User: How does a small helical binder cover a site that mixes oily side chains with charged and polar groups? The target is the bacterial regulator of nucleoside diphosphate kinase, and the minibinder has 73 residues.

Target: MTTRIIYITRLDKKRLEELVAVAEDFGGDDRKDLKALADELAQAHVVLSKDVPADVVTMHSKVVLHDLDSGEDTTCTLVFPSEADYEEGAISVLAPVGTAILGYSKGDIIEWPVPSGVRRIRIKEILYQPEAAGDYHL

Starting binder: SYEAARIFANMRNRMSNLRVEVLKNLGPSPKYDRIFDEYFGKLDKLYEAEKGDPEKLEKKAKILYALLEAHFY

Co-folded model of the target and the binder:
């Protein structure tokens, strides 16, 4: 288990725990990614939406990710699965990159395993965080 | 209901399209075939369980799809 501690808003934690519960209800004990997400949520620093640091990636945040291996930048919005749309850059929190960035801050470097090896990215910029904009319902 | 059947058919089509994309991008694999067979089975069970509540069916079906997609992307 990773010892990293993420920030998460009370609203995001509630919705993400509901999501994980539904996902686990489908069965299959081989979902190590779901267990990792559940563990991160359980250990997270929980804050109110008005109190989350502006440089933290929250649900519906729009971010620029810099791939440390390729040097390429990618812009995406972190969303719940029902809102996912790859062509519009809306990436599900259950996708590997989504799970990896949730709750981390601008400037952080994150590594996670993928079929082709290990992805290494930096959170280069947060273009929009709902909480910083006062959009506390998102 | 008719609404639930349309949601089911639409999601089954989305999963089938993902299978084609995985074949194209990652190539054939018995492991991938087993994953898709498993998830088509899960979708069938979900439909039988929730066909009386189309809103709940659609929500859960989208979560199931996201879990399937995460195996590959």
């Amino acid at each position: 288990m990773t010892t990293r501690i993420i920030y998460i808003t009370r609203l995001d934690k509630k919705r993400l725990e509901e999501l994980v519960a539904v996902a686990e209800d489908f069965g299959g004990d081989d979902r190590k990614d779901l267990k990792a997400l559940a563990d991160e949520l359980a250990q997270a620093h929980v804050v109110l939406s008005k109190d989350v640091p502006a440089d933290v990636v929250t649900m519906h945040s729009k971010v620029v990710l810099h791939d440390l291996d390729s040097g390429e930048d990618t812009t995406c919005t972190l969303v719940f699965p029902s809102e996912a749309d790859y062509e519009e850059g809306a990436i599900s929190v259950l996708a590997p990159v989504g799970t990896a960035i949730l709750g981390y801050s601008k400037g952080d470097i994150i590594e996670w395993p993928v079929p082709s090896g290990v992805r290494r990215i930096r959170i280069k910029e947060i273009l929009y965080q709902p909480e910083a904009a006062g959009d506390y319902h998102l | 209901s008719y609404e639930a059947a349309r949601i089911f058919a639409n999601m089954r089509n989305r999963m089938s399209n993902l299978r084609v994309e995985v074949l194209k991008n990652l190539g054939p694999s018995p492991k991938y075939d087993r994953i898709f067979d498993e998830y088509f089975g899960k979708l069938d069970k979900l439909y039988e369980a929730e066909k009386g509540d189309p809103e709940k069916l659609e929500k859960k079906a989208k979560i199931l799809y996201a879990l399937l997609e995460a195996h590959f992307y």

Reply: It has to bury nonpolar surface without stranding polar groups away from water. The target presents L19, V22, A23, F26, L34, P81, S82 and P96 on helices, with R31 and L94 on loops, and the binder faces them with helices 2 and 3. All structures and effects here are computed predictions, with no binding measured. Each variant is compared with the reference, the best design so far.

User: Binder L46 in helix 2 rests on target F26, while L67 in helix 3 touches target A23, F26, R31 and L34. What happens to binding with L46D and L67D?

Reply: It likely drops sharply. No reliable bound arrangement emerges, probably because burying carboxylates in place of leucines costs too much lost hydration.

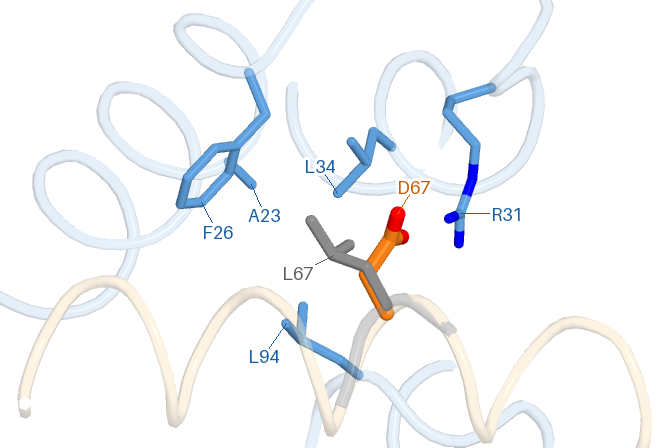
L67D, overlaid on the earlier design's pose, is shown with the old side chain gray, the new one orange and target A23, F26, R31 and L34 blue. Throughout, dashed lines are the polar contacts of just the one model drawn; only those that persist from model to model count as bonds in the text.

User: Binder K42 in helix 2 hydrogen-bonds to the backbone of target F26, and L64 in helix 3 leans on the same residue. Label K42Q with L64G as gain, loss or neutral.

Reply: A predicted loss, with the binder's placement uncertain. Glycine removes a nonpolar side chain and may loosen the helix, while glutamine may not keep the hydrogen bond.

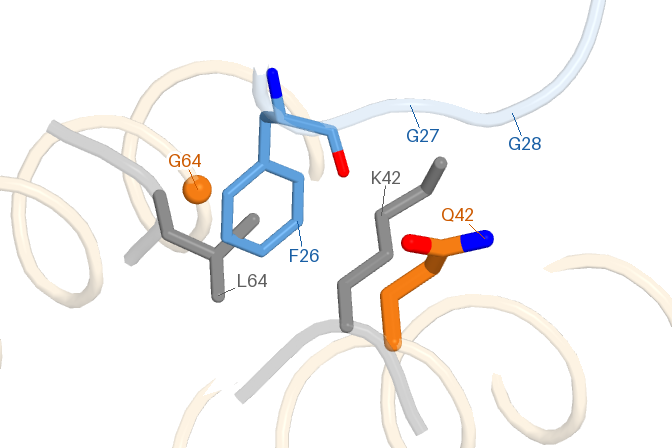
K42Q and L64G are shown with target F26, G27 and G28.

User: How does binding shift, if at all, with L64I and L67Y, which replace two leucines touching target F26?

Reply: It shifts far downward in the prediction, and no convincing complex forms. Tyrosine may be too bulky here, and isoleucine's branch near the backbone may fit poorly.

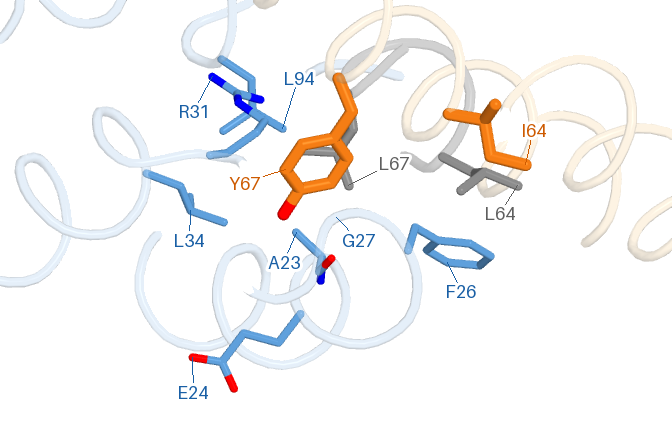
L64I and L67Y appear with target A23, F26, R31 and L34.

User: Binder I63 in helix 3 contacts target L19, V22, A23 and F26, sharing F26 with binder L46. Is the L46W and I63M variant going to bind worse?

Reply: Yes, it is predicted to bind worse, and its contacts are unresolved. Both substitutions are hydrophobic, which suggests that shape matters as well as oiliness.

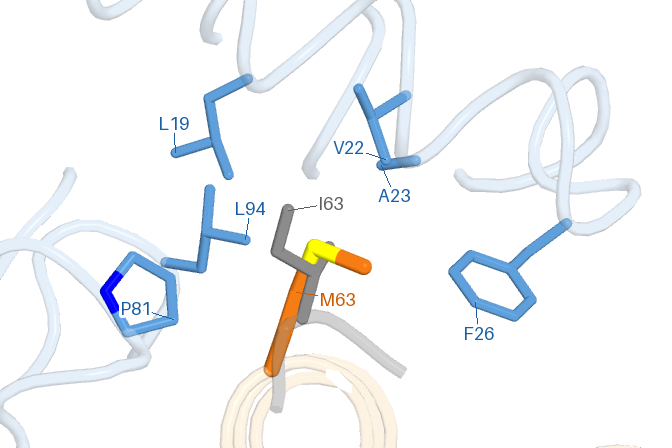
I63M is shown with target L19, V22, A23 and F26.

User: I63L changes that same isoleucine, and A70E replaces a helix 3 alanine that grazes target R31, D33, L94 and P96. Does this variant lose affinity?

Reply: Yes, much of its predicted affinity goes, and it finds no dependable placement. Glutamate could crowd the site or repel target D33, though leucine's different branching may also contribute.

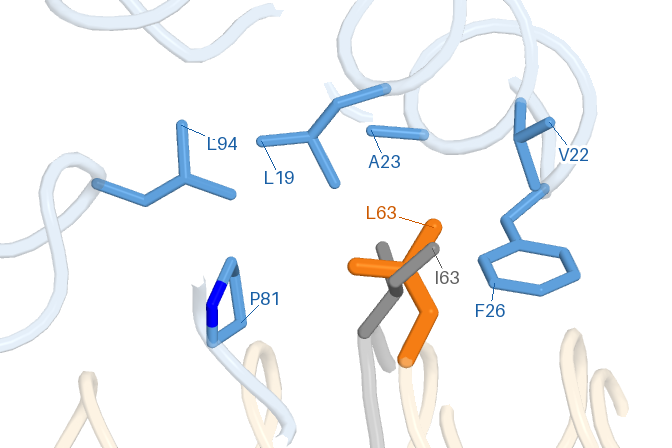
I63L appears with target L19, V22, A23 and F26.

User: What happens with K42E and L67V, replacing the lysine bonded to target F26 and the leucine reaching target A23 and L34?

Reply: Binding likely falls steeply, with no trustworthy complex to inspect. Glutamate cannot donate lysine's hydrogen bond, and valine may be too short. The starting design remains the reference.

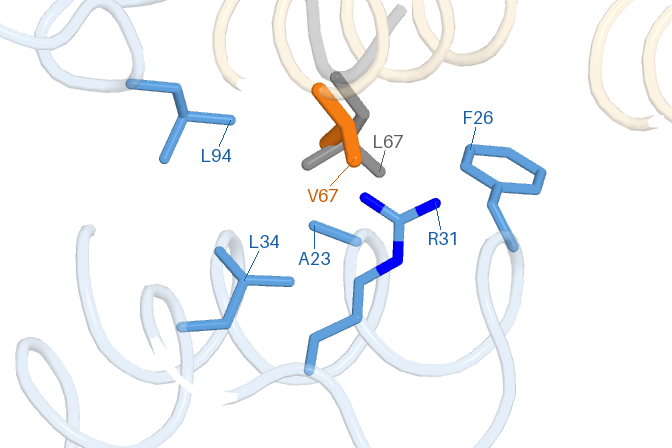
L67V is shown with target A23, F26, R31 and L34.

User: Binder Y73, in the terminal loop, only brushes target P96. Is Y73Q a gain, a loss or neutral?

Reply: A predicted gain, and this variant becomes the reference. Q73 settles against target P96, perhaps because a slimmer, flexible side chain approaches more easily than a rigid ring. As the only substitution, it earns the credit.

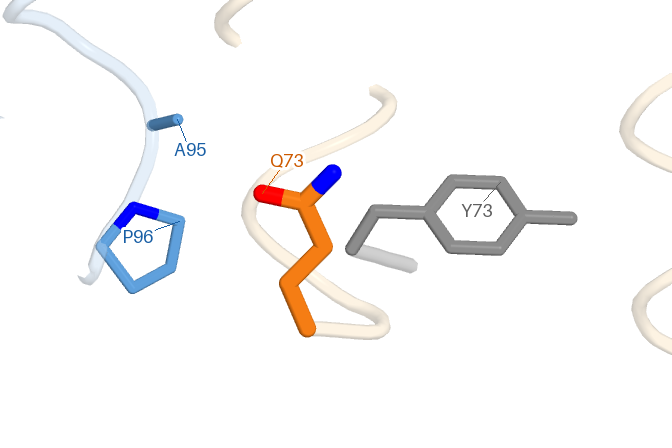
Y73Q appears with target A95 and P96.

User: Binder K31 in helix 2 has no lasting target contact, and K62 in helix 3 touches target S82. How does binding shift with K31E and K62I?

Reply: Predicted binding shifts upward, and both substitutions carry forward. I62 covers target P81 as well as S82, although binder I63 loses contact with target F26 and P81. Isoleucine plausibly suits proline's nonpolar ring. Binder E31 still has no steady target partner, but its reversed charge could matter too.

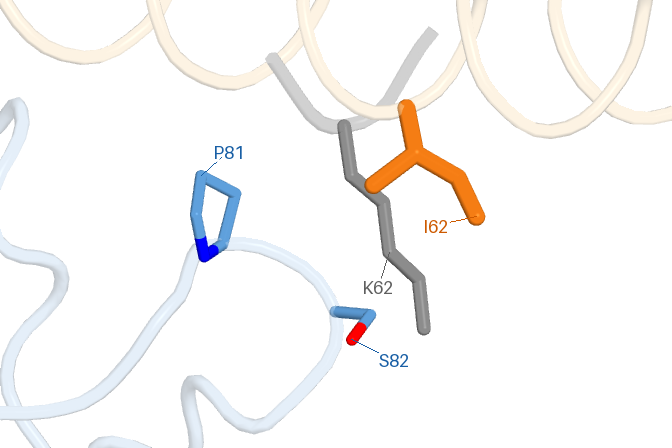
K62I is shown with target P81 and S82.

User: Binder A49 in helix 2 makes no persistent target contact, and I63 now touches target L19, V22 and A23. Will A49K with I63V bind worse?

Reply: No, it is expected to bind better, and it becomes the reference. V63 keeps those contacts and regains target F26, so the smaller side chain may let the helix seat more snugly. Binder Y39 loses a hydrogen bond to target D29. K49 makes no steady contact, yet it may share the credit.

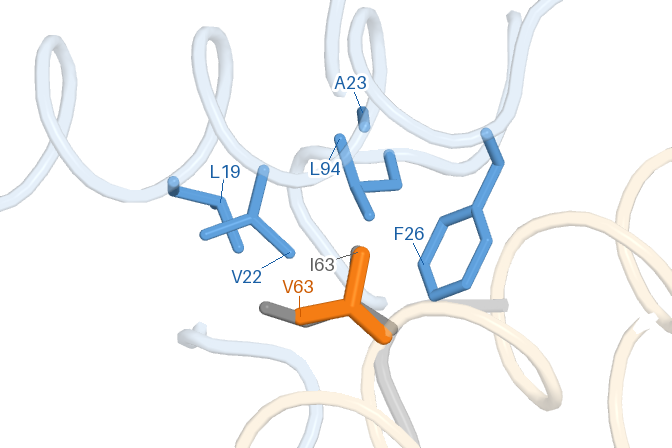
I63V appears with target L19, V22, A23 and F26.

User: On helix 3, binder L64 meets target F26, and A66 lies against target P81 and L94. Does L64S with A66D lose affinity?

Reply: Yes, the computed loss is large, and the binding arrangement is unclear. Serine probably covers the aromatic ring poorly, while aspartate would push a charge against nonpolar groups.

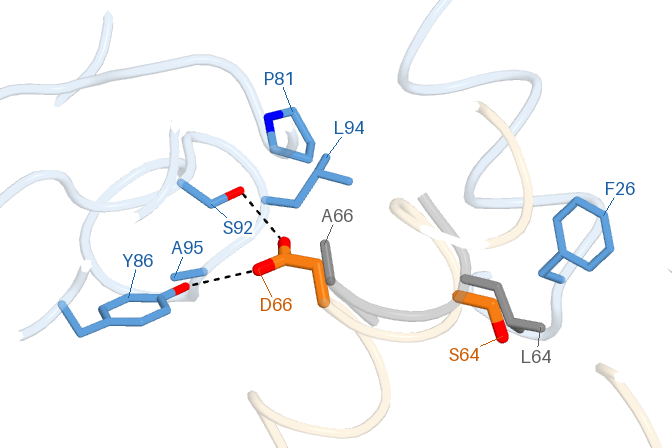
L64S and A66D are shown with target F26, P81 and L94.

User: Binder N13 in helix 1 has no stable target contact, while A70 now rests on target P96. What happens with N13M and A70G?

Reply: Binding likely goes down. M13 gains no steady contact, and G70 only skims target R31 and P96. Losing alanine's methyl group may weaken both packing and the helix, though an effect of N13M cannot be excluded.

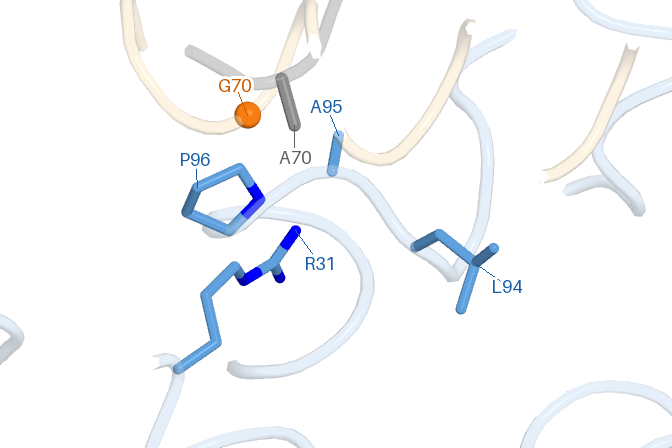
A70G appears with target R31, L94, A95 and P96.

User: Binder K60 in helix 3 lies on target V22, and V63 contacts target L19, V22, A23 and F26. Label K60W with V63T as gain, loss or neutral.

Reply: A large predicted loss, without a credible bound structure. Threonine resembles valine in shape but would put a hydroxyl in an oily patch, and tryptophan may crowd its edge.

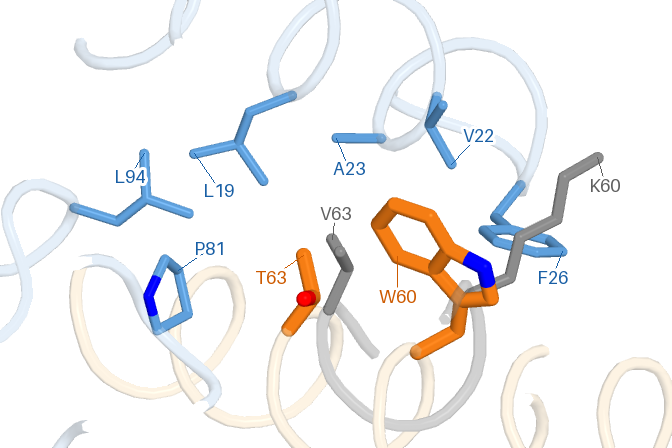
K60W and V63T are shown with target L19, V22, A23 and F26.

User: In the reference, binder L67 touches target A23 and F26, and A70 touches target P96. How does binding shift with L67F and A70V?

Reply: Modelled binding shifts strongly downward, and the binder cannot be placed reliably. Both side chains grow, so they may prop helix 3 away from the target.

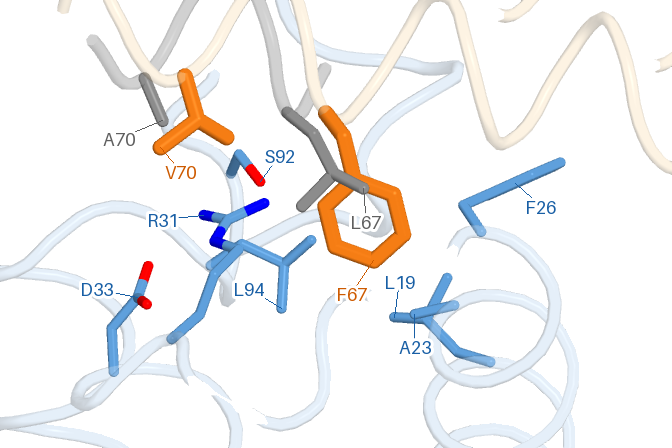
L67F and A70V appear with target A23, F26, R31 and L94.

User: Binder K60 contacts target V22, and I62 spans target P81 and S82. Is K60D with I62L going to bind worse?

Reply: Yes, far worse in the prediction. D60 still touches target V22, but L62 keeps only S82. Binder K42 loses its hydrogen bond to target F26, while A70 picks up target R31. The lost bond and lost proline contact may explain the drop, possibly along with the charge reversal.

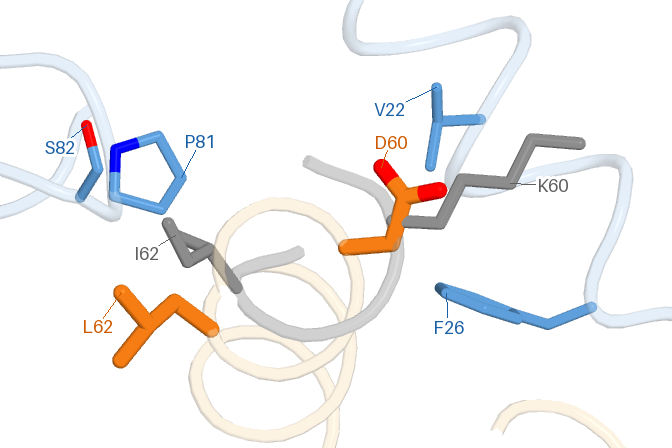
K60D and I62L are shown with target V22, F26, P81 and S82.

User: Does affinity fall with I62M and V63T, which replace the isoleucine on target P81 and S82 and the valine on the patch around target V22?

Reply: Yes, predicted affinity falls greatly. M62 retains target S82 but loses P81. T63 keeps all of valine's contacts, so any cost there probably comes from burying its hydroxyl.

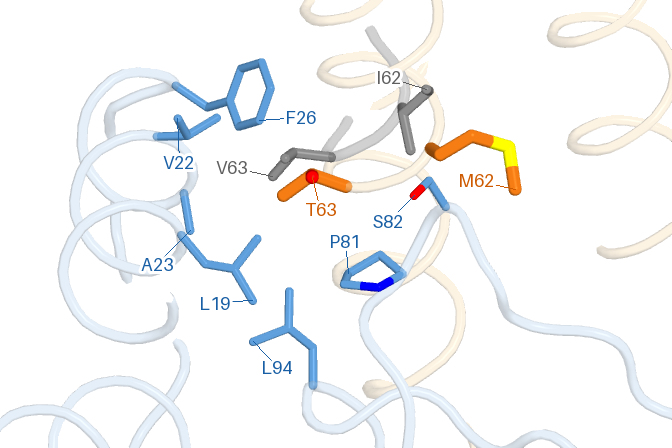
I62M and V63T appear with target L19, V22, A23, F26, P81 and S82.

User: Binder V63 and L67 both touch target A23 and F26. What happens to binding with V63I and L67W?

Reply: It likely plunges, leaving no well-defined complex. Earlier references accommodate isoleucine at 63, so the bulky tryptophan is the stronger suspect, although this pair does not isolate it.

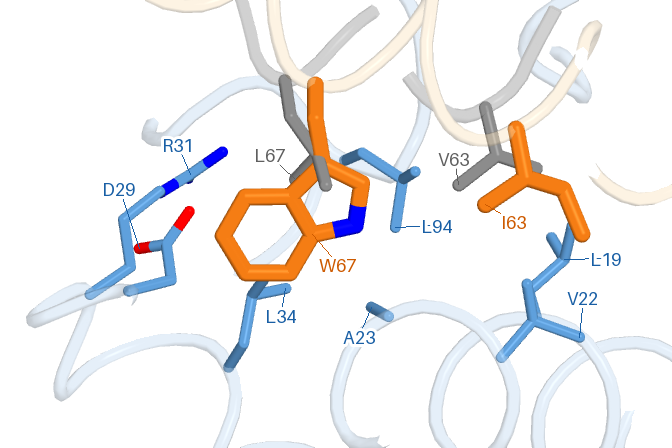
V63I and L67W are shown with target L19, V22, A23, R31 and L34.

User: Which design is best overall?

Reply: The one carrying K31E, A49K, K62I, I63V and Y73Q. It is predicted to bind far better than the start, and its interface is modelled with confidence.

Final binder: SYEAARIFANMRNRMSNLRVEVLKNLGPSPEYDRIFDEYFGKLDKLYEKEKGDPEKLEKKAIVLYALLEAHFQ

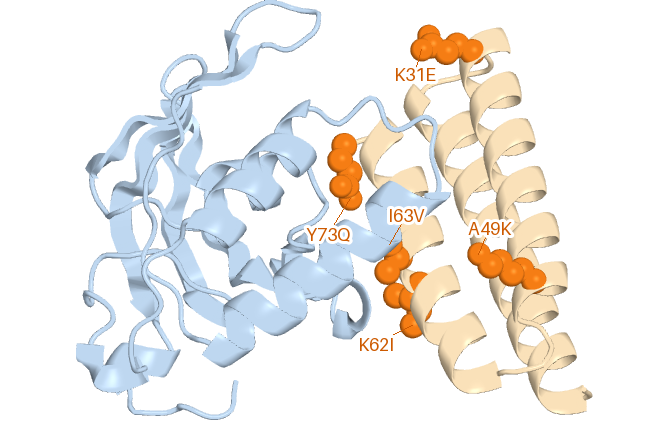
The whole final complex shows the target in pale blue and the binder in pale orange, with side chains that differ from the start as orange spheres.

User: What does this target want from a binder?

Reply: The predictions favor a closely fitted nonpolar face on helix 3. At its center, binder V63 covers target L19, V22, A23 and F26, with leucines at 46, 64 and 67 also gathered around F26. Binder I62 reaches target P81, which leucine and methionine miss. Alanines at 66 and 70 suit the close approach to target L94 and P96. At the edges, the favored binder residues are K42 for a hydrogen bond to the backbone of target F26, K60 against target V22, and glutamine over tyrosine at 73.

The predictions disfavor charges or hydroxyls in the oily center, glycine in helix 3, and extra bulk at 67 or 70. Every variant replacing L67 is predicted to bind far worse. Because nearly all substitutions come in pairs, the overall pattern is firmer than the preference at any one of these paired positions.